The surface this binder covers is mostly helical, a patchwork of tyrosines, aliphatic side chains, amides and charged groups, with a little loop as well. It belongs to a DUF2524 domain-containing protein from Bacillaceae.

Target sequence: MAERTHLEHFLEKAETTLEEAQKTFDDSQRVQEGDYGEYIQAQRNLQELNDELGTLMHAATPEQRDQLYRTQIQVNQLQNHFILKR

The binder is a 72-residue minibinder that meets this surface with its second and third helices.

Starting sequence: SMKKLDKKLVKLLKKLAKVKKSDKKKRNKYINKINKQILKIYDAAGSEKEGKRAFRRFAKLTAQYRDAILSN

Folding the sequences together gives this model.
């Protein structure tokens, strides 16, 4: 069964994506005009994570759902920052 | 067509502004819809120059609703 390995790969990708998006957001708060291309790419990456979370949540066991839920909170909070606090 | 996309973004921002801060699920639903709408507008931009204009425009639009959204 590849389901556990798939979840592990997703969580690793999510951690990397969240770290990079957080850095992009932080940089945008310190420089005027920031690099809009990098900002938009971060928004795309966060949206892709959220879409994949929806798929994984649908098929998740209760234990897997807990792990995914924590990731979902982080993704949604950062999406909120990108939209509202730019 | 860009005008229609902007109008939908404004409508979504207004809806988010009416959702109570305690209703995390509904707020996240509209945040996701707004993010998708913003990306659709950037995809419709035909050049880097138009993309930069859209980026600046969104900063102004979200600023108009930011206080209402964050204070609910």
């Amino acid at each position: 069964m590849a389901e556990r390995t798939h979840l592990e790969h997703f969580l690793e990708k999510a951690e990397t994506t969240l770290e990079e998006a957080q850095k992009t957001f932080d940089d945008s708060q310190r420089v005027q005009e920031g690099d809009y291309g990098e900002y938009i790419q971060a928004q795309r990456n966060l949206q892709e994570l959220n879409d994949e979370l929806g798929t994984l949540m649908h098929a998740a066991t209760p234990e897997q759902r807990d792990q995914l839920y924590r990731t979902q909170i982080q993704v949604n909070q950062l999406q909120n920052h990108f939209i509202l606090k730019r | 067509s860009m005008k229609k996309l902007d109008k939908k973004l404004v409508k979504l921002l207004k809806k988010l502004a009416k959702v109570k801060k305690s209703d995390k699920k509904k707020r996240n639903k509209y945040i996701n819809k707004i993010n998708k709408q913003i990306l659709k507008i950037y995809d419709a931009a035909g050049s880097e120059k138009e993309g930069k204009r859209a980026f600046r425009r969104f900063a102004k639009l979200t600023a108009q609703y930011r206080d209402a959204i964050l204070s609910n």

Every structure and outcome here is a computed prediction, with no measurement of binding behind it. Each round makes one change to the incumbent, the best design so far, and only an improvement is carried forward.

Problem: Binder E48, in helix 3, rests against target Y36 and hydrogen-bonds to it through the backbone. Would you expect E48->K to loosen the binder's hold?

Solution: No, the predicted hold is about the same, and the incumbent stays. Lysine gives up the packing but keeps the backbone bond, which presumably needs no particular side chain.

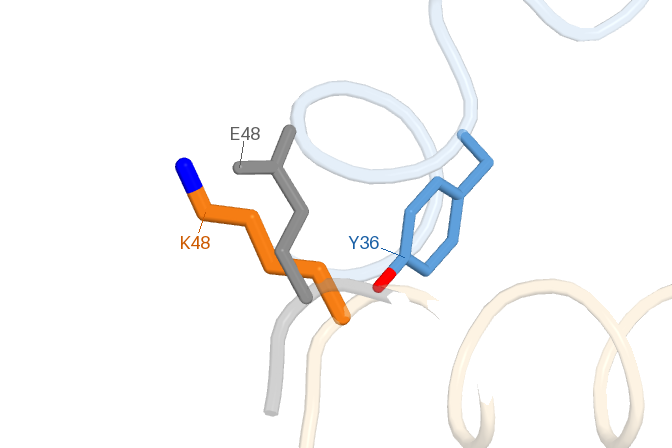
E48->K beside target Y36, with the old side chain gray, the new one orange and the target blue. Throughout, dashed lines are the polar contacts of just the one model drawn; a bond that most other predictions lack is treated as absent in the text.

Problem: Binder I38, in helix 2, only grazes target Q43 and I83. Is the I38->M variant expected to bind worse?

Solution: No, it is predicted to bind better and becomes the incumbent. Methionine settles against target I83, as does binder N35. The longer, flexible chain probably reaches a hydrophobic surface that isoleucine cannot cover.

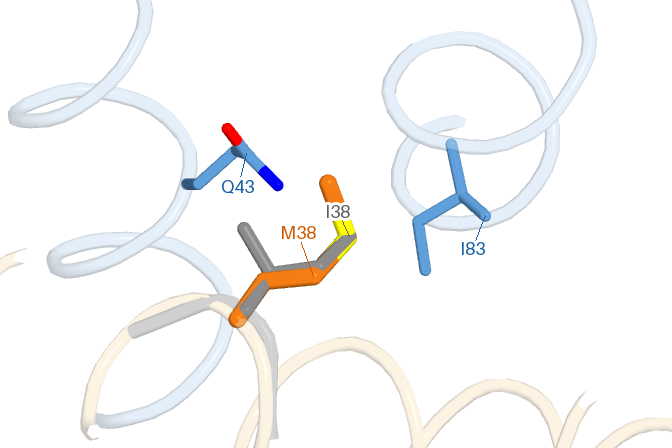
I38->M with target Q43 and I83.

Problem: Binder K36, in helix 2, lies against target Q47 and forms a salt bridge with target D51. Is K36->Y predicted to strengthen or weaken binding?

Solution: Neither; predicted binding stays about level, and lysine remains. Tyrosine keeps the Q47 contact, while binder T62 gains one with target I83. The lost salt bridge seems dispensable, or is compensated.

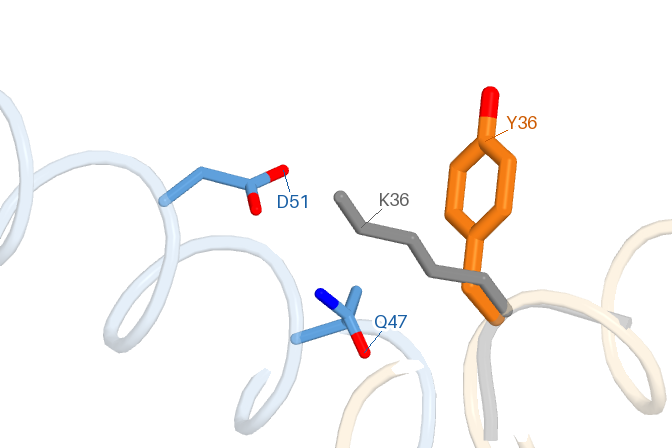
K36->Y with target Q47 and D51.

Problem: Binder K52, in helix 3, leans on target Y36. Relative to the incumbent, is K52->W modelled as tighter or looser?

Solution: Looser in the model, so it is dropped. Tryptophan touches target E33, D35 and Y36, but Y36 loses its packing with binder F55 and its bond to the binder E48 backbone. Despite gains elsewhere, the bulky ring may disturb its neighbours.

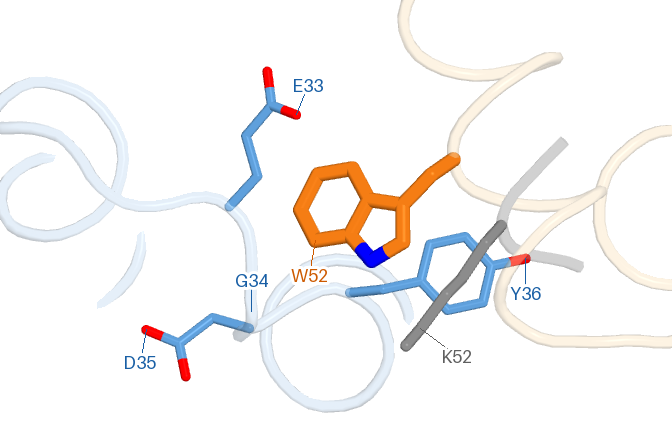
K52->W with target E33, G34, D35 and Y36.

Problem: Binder N35, in helix 2, hydrogen-bonds to target Q47 and to both backbone and side chain of target Q43, and touches target I83. Would you expect N35->L to loosen the hold?

Solution: Yes, the predicted hold loosens, and asparagine stays. Leucine contacts target Q43, Q79 and I83, but its side chain cannot hydrogen-bond. Packing appears a poor substitute for the amide's network.

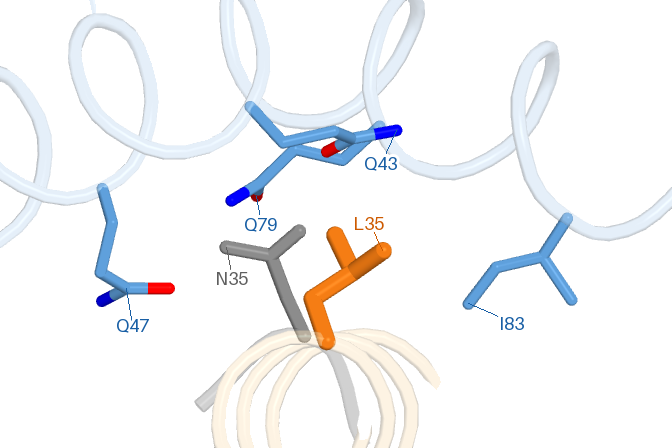
N35->L with target Q43, Q47, Q79 and I83.

Problem: Binder D43, in helix 2, forms a salt bridge with target R44. Should we expect the D43->W variant to bind worse?

Solution: Yes, far worse by prediction, and the incumbent stands. Tryptophan lies against R44 without pairing its charge, and binder F55 loses target I40. New contacts from binder T62 apparently cannot repay these losses.

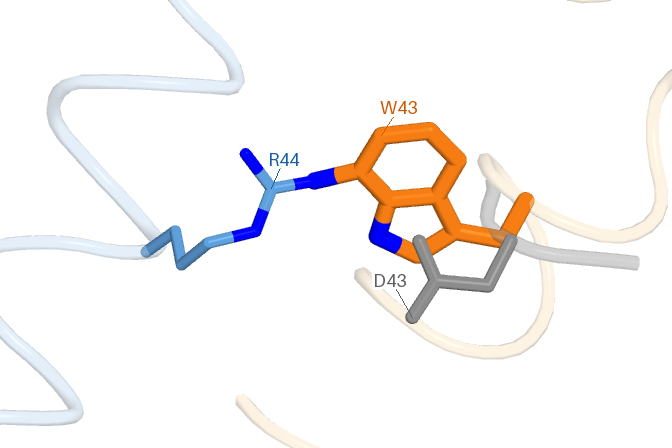
D43->W with target R44.

Problem: Take binder D43 again, paired with target R44. Is D43->R predicted to strengthen or weaken binding?

Solution: It is predicted to weaken it and is set aside. Arginine finds no lasting partner on the target, and binder N35 and E48 also lose contacts. Attraction to R44 has probably turned to repulsion.

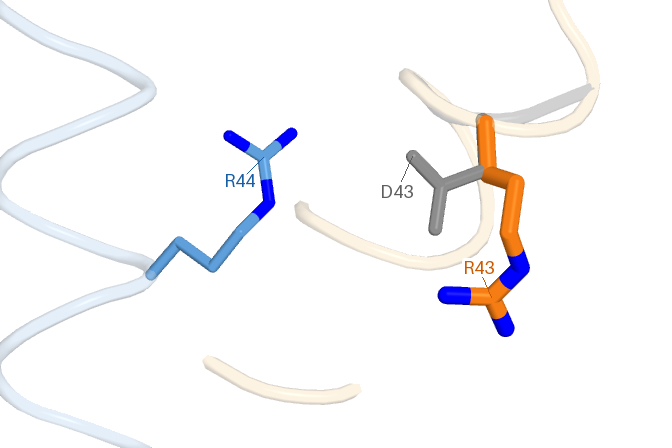
D43->R with target R44.

Problem: Now D43->Q puts a neutral amide in place of the binder's salt bridge to target R44. Is this variant computed to be tighter or looser than the incumbent?

Solution: Looser, as computed, so aspartate stays. Glutamine makes no stable target contact, and the other contacts are unaltered. Together, the three substitutions suggest that the negative charge is what counts here.

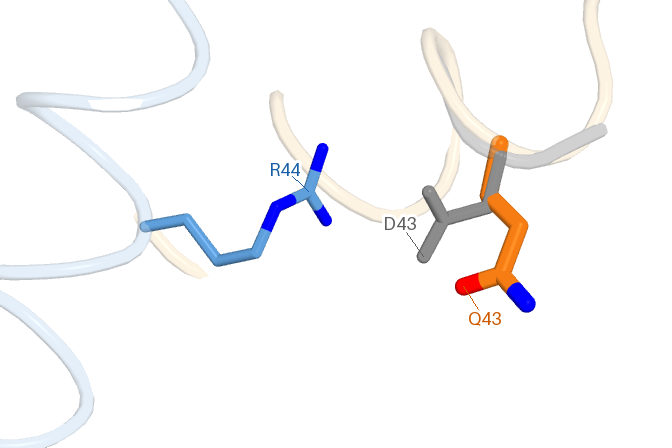
D43->Q with target R44.

Problem: Binder F55, in helix 3, sits among target Y36, Y39, I40 and R86. Would you expect F55->M to loosen the hold?

Solution: Yes, the modelled hold loosens, and phenylalanine is kept. Methionine retains Y36 and I40 but loses Y39 and R86, and contacts shift along binder helix 2. A broad ring probably fills this site better than a slender chain.

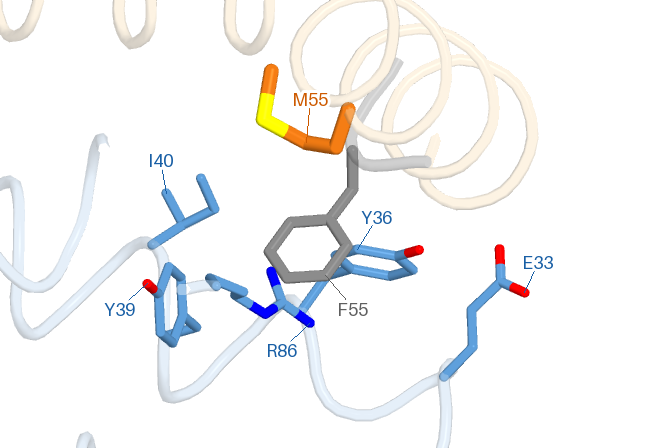
F55->M with target E33, Y36, Y39, I40 and R86.

Problem: Return to binder N35, hydrogen-bonded to target Q43 and Q47 and touching target I83. Is the N35->Y variant expected to bind worse?

Solution: Yes, predicted binding is far worse, and the change is discarded. Tyrosine contacts target Q43, Q47, Q79 and I83, but hydrogen-bonds only to the Q43 backbone. Binder N28 and I31 lose contacts, suggesting that crowding adds to the cost of the missing bonds.

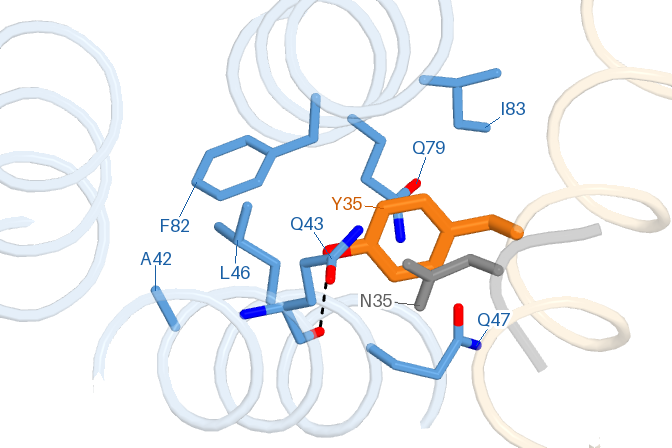
N35->Y with target residues including Q43, Q47, Q79 and I83.

Problem: Binder T62, in helix 3, just brushes target I83. Is T62->F predicted to strengthen or weaken binding?

Solution: The prediction is weaker binding, so threonine remains. Phenylalanine reaches target I83 and R86, but binder M38 loses its contact with I83. The ring may be displacing a more useful interaction.

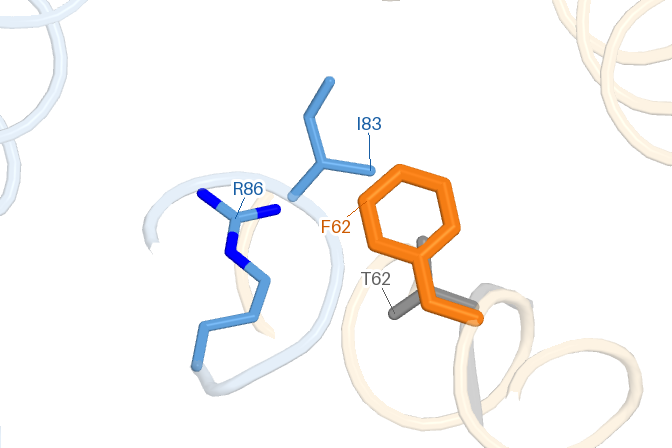
T62->F with target I83 and R86.

Problem: Binder R66, in helix 3, hydrogen-bonds to the backbone of target L84. Against the incumbent, is R66->I modelled as tighter or looser?

Solution: Neither; predicted affinity roughly matches, and arginine stays. Isoleucine meets target R86, and other helix 3 residues gain contacts with target L84 and K85. These may offset the losses, which include the hydrogen bond and a salt bridge from binder R56 to target E33.

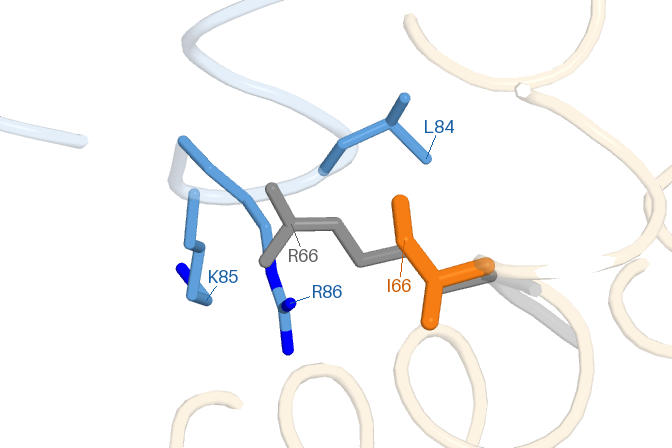
R66->I with target L84, K85 and R86.

Problem: Binder K52 still rests on target Y36. Would you expect K52->M to loosen the hold?

Solution: No, the computed hold is essentially unchanged, and the incumbent continues. Methionine lies against Y36 too. The position seems to accept a slim chain, charged or not, more readily than tryptophan's bulk.

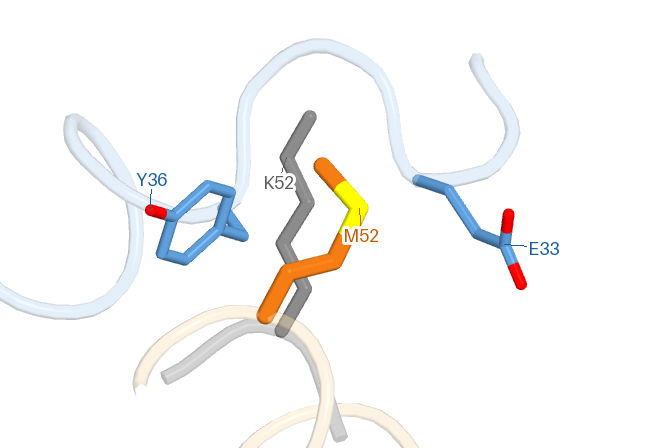
K52->M with target E33 and Y36.

Problem: Binder G51, in helix 3, hardly reaches target Y36. Should we expect the G51->L variant to bind worse?

Solution: No, better by prediction, and it becomes the incumbent. Leucine nestles against target Y36 and I40, while binder E48 now bonds to Y36 through its side chain instead of its backbone. Leucine probably fills a hydrophobic gap, and may also steady the helix.

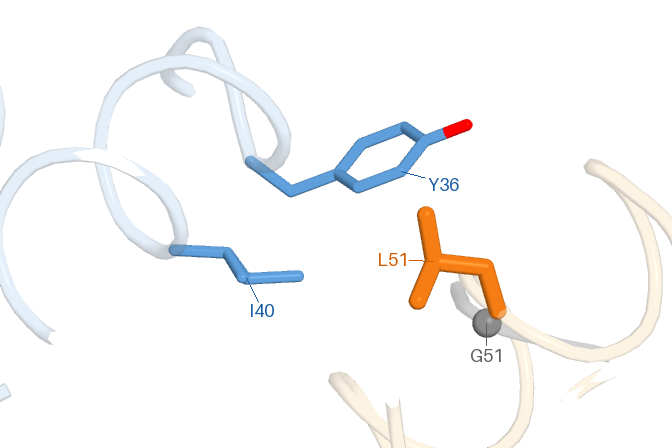
G51->L with target Y36 and I40.

Problem: Binder F58, in helix 3, makes only glancing contact with target R86. Is F58->S predicted to strengthen or weaken binding?

Solution: It is predicted to strengthen it and joins the incumbent. Serine hydrogen-bonds to R86, and binder Y42 gains packing and a hydrogen bond with target Q43. A small hydroxyl plausibly suits the arginine better than a scarcely engaged ring.

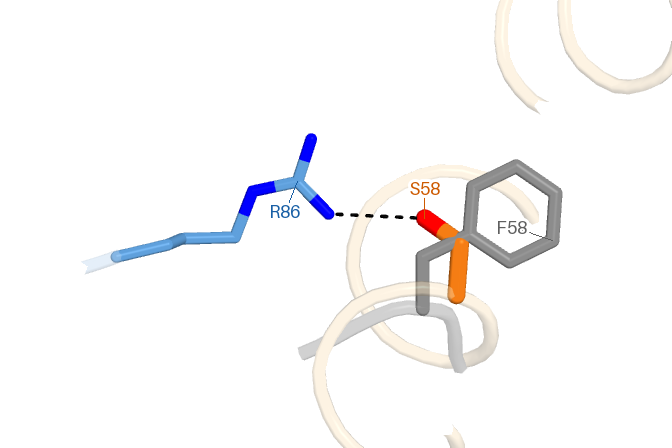
F58->S with target R86.

Problem: With binder L51 and S58 in place, binder F55 still contacts target Y36, Y39, I40 and R86. Is F55->M computed to be tighter or looser than this incumbent?

Solution: Far looser, as computed, so phenylalanine stays. Methionine keeps all those partners and adds a backbone hydrogen bond to R86, though losses elsewhere include the bond from binder Y42 to target Q43. The contacts do not explain so large a drop; the ring's shape may matter.

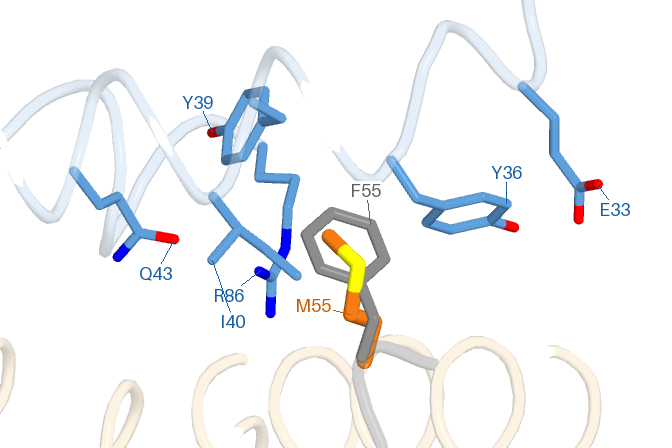
F55->M with target residues including Y36, Y39, I40, Q43 and R86.

The best design overall carries I38->M, G51->L and F58->S. It is predicted to bind far better than the start, and its interface is modelled with confidence.

Final sequence: SMKKLDKKLVKLLKKLAKVKKSDKKKRNKYINKINKQMLKIYDAAGSEKELKRAFRRSAKLTAQYRDAILSN

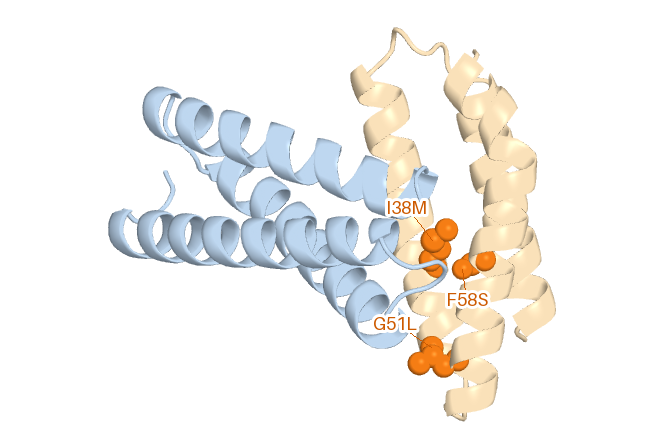
The final complex, target pale blue and binder pale orange, with side chains that differ from the start as orange spheres.

What, then, does this target want? Along binder helix 2, the predictions favor a compact amide at position 35 to hydrogen-bond with target Q43 and Q47, a negative charge at 43 facing target R44, and a flexible hydrophobic chain at 38 reaching target I83. Along helix 3, they favor an aromatic ring at 55 among target Y36, Y39, I40 and R86, leucine at 51 against target Y36 and I40, and a small polar group at 58 for target R86.

Binder positions 36, 48 and 66 tolerate the substitutions tried, and 52 accepts methionine. The predictions disfavor large rings at binder positions 35, 43, 52 and 62, giving up the aspartate at 43 or the phenylalanine at 55, and trading the hydrogen bonds at 35 for extra packing.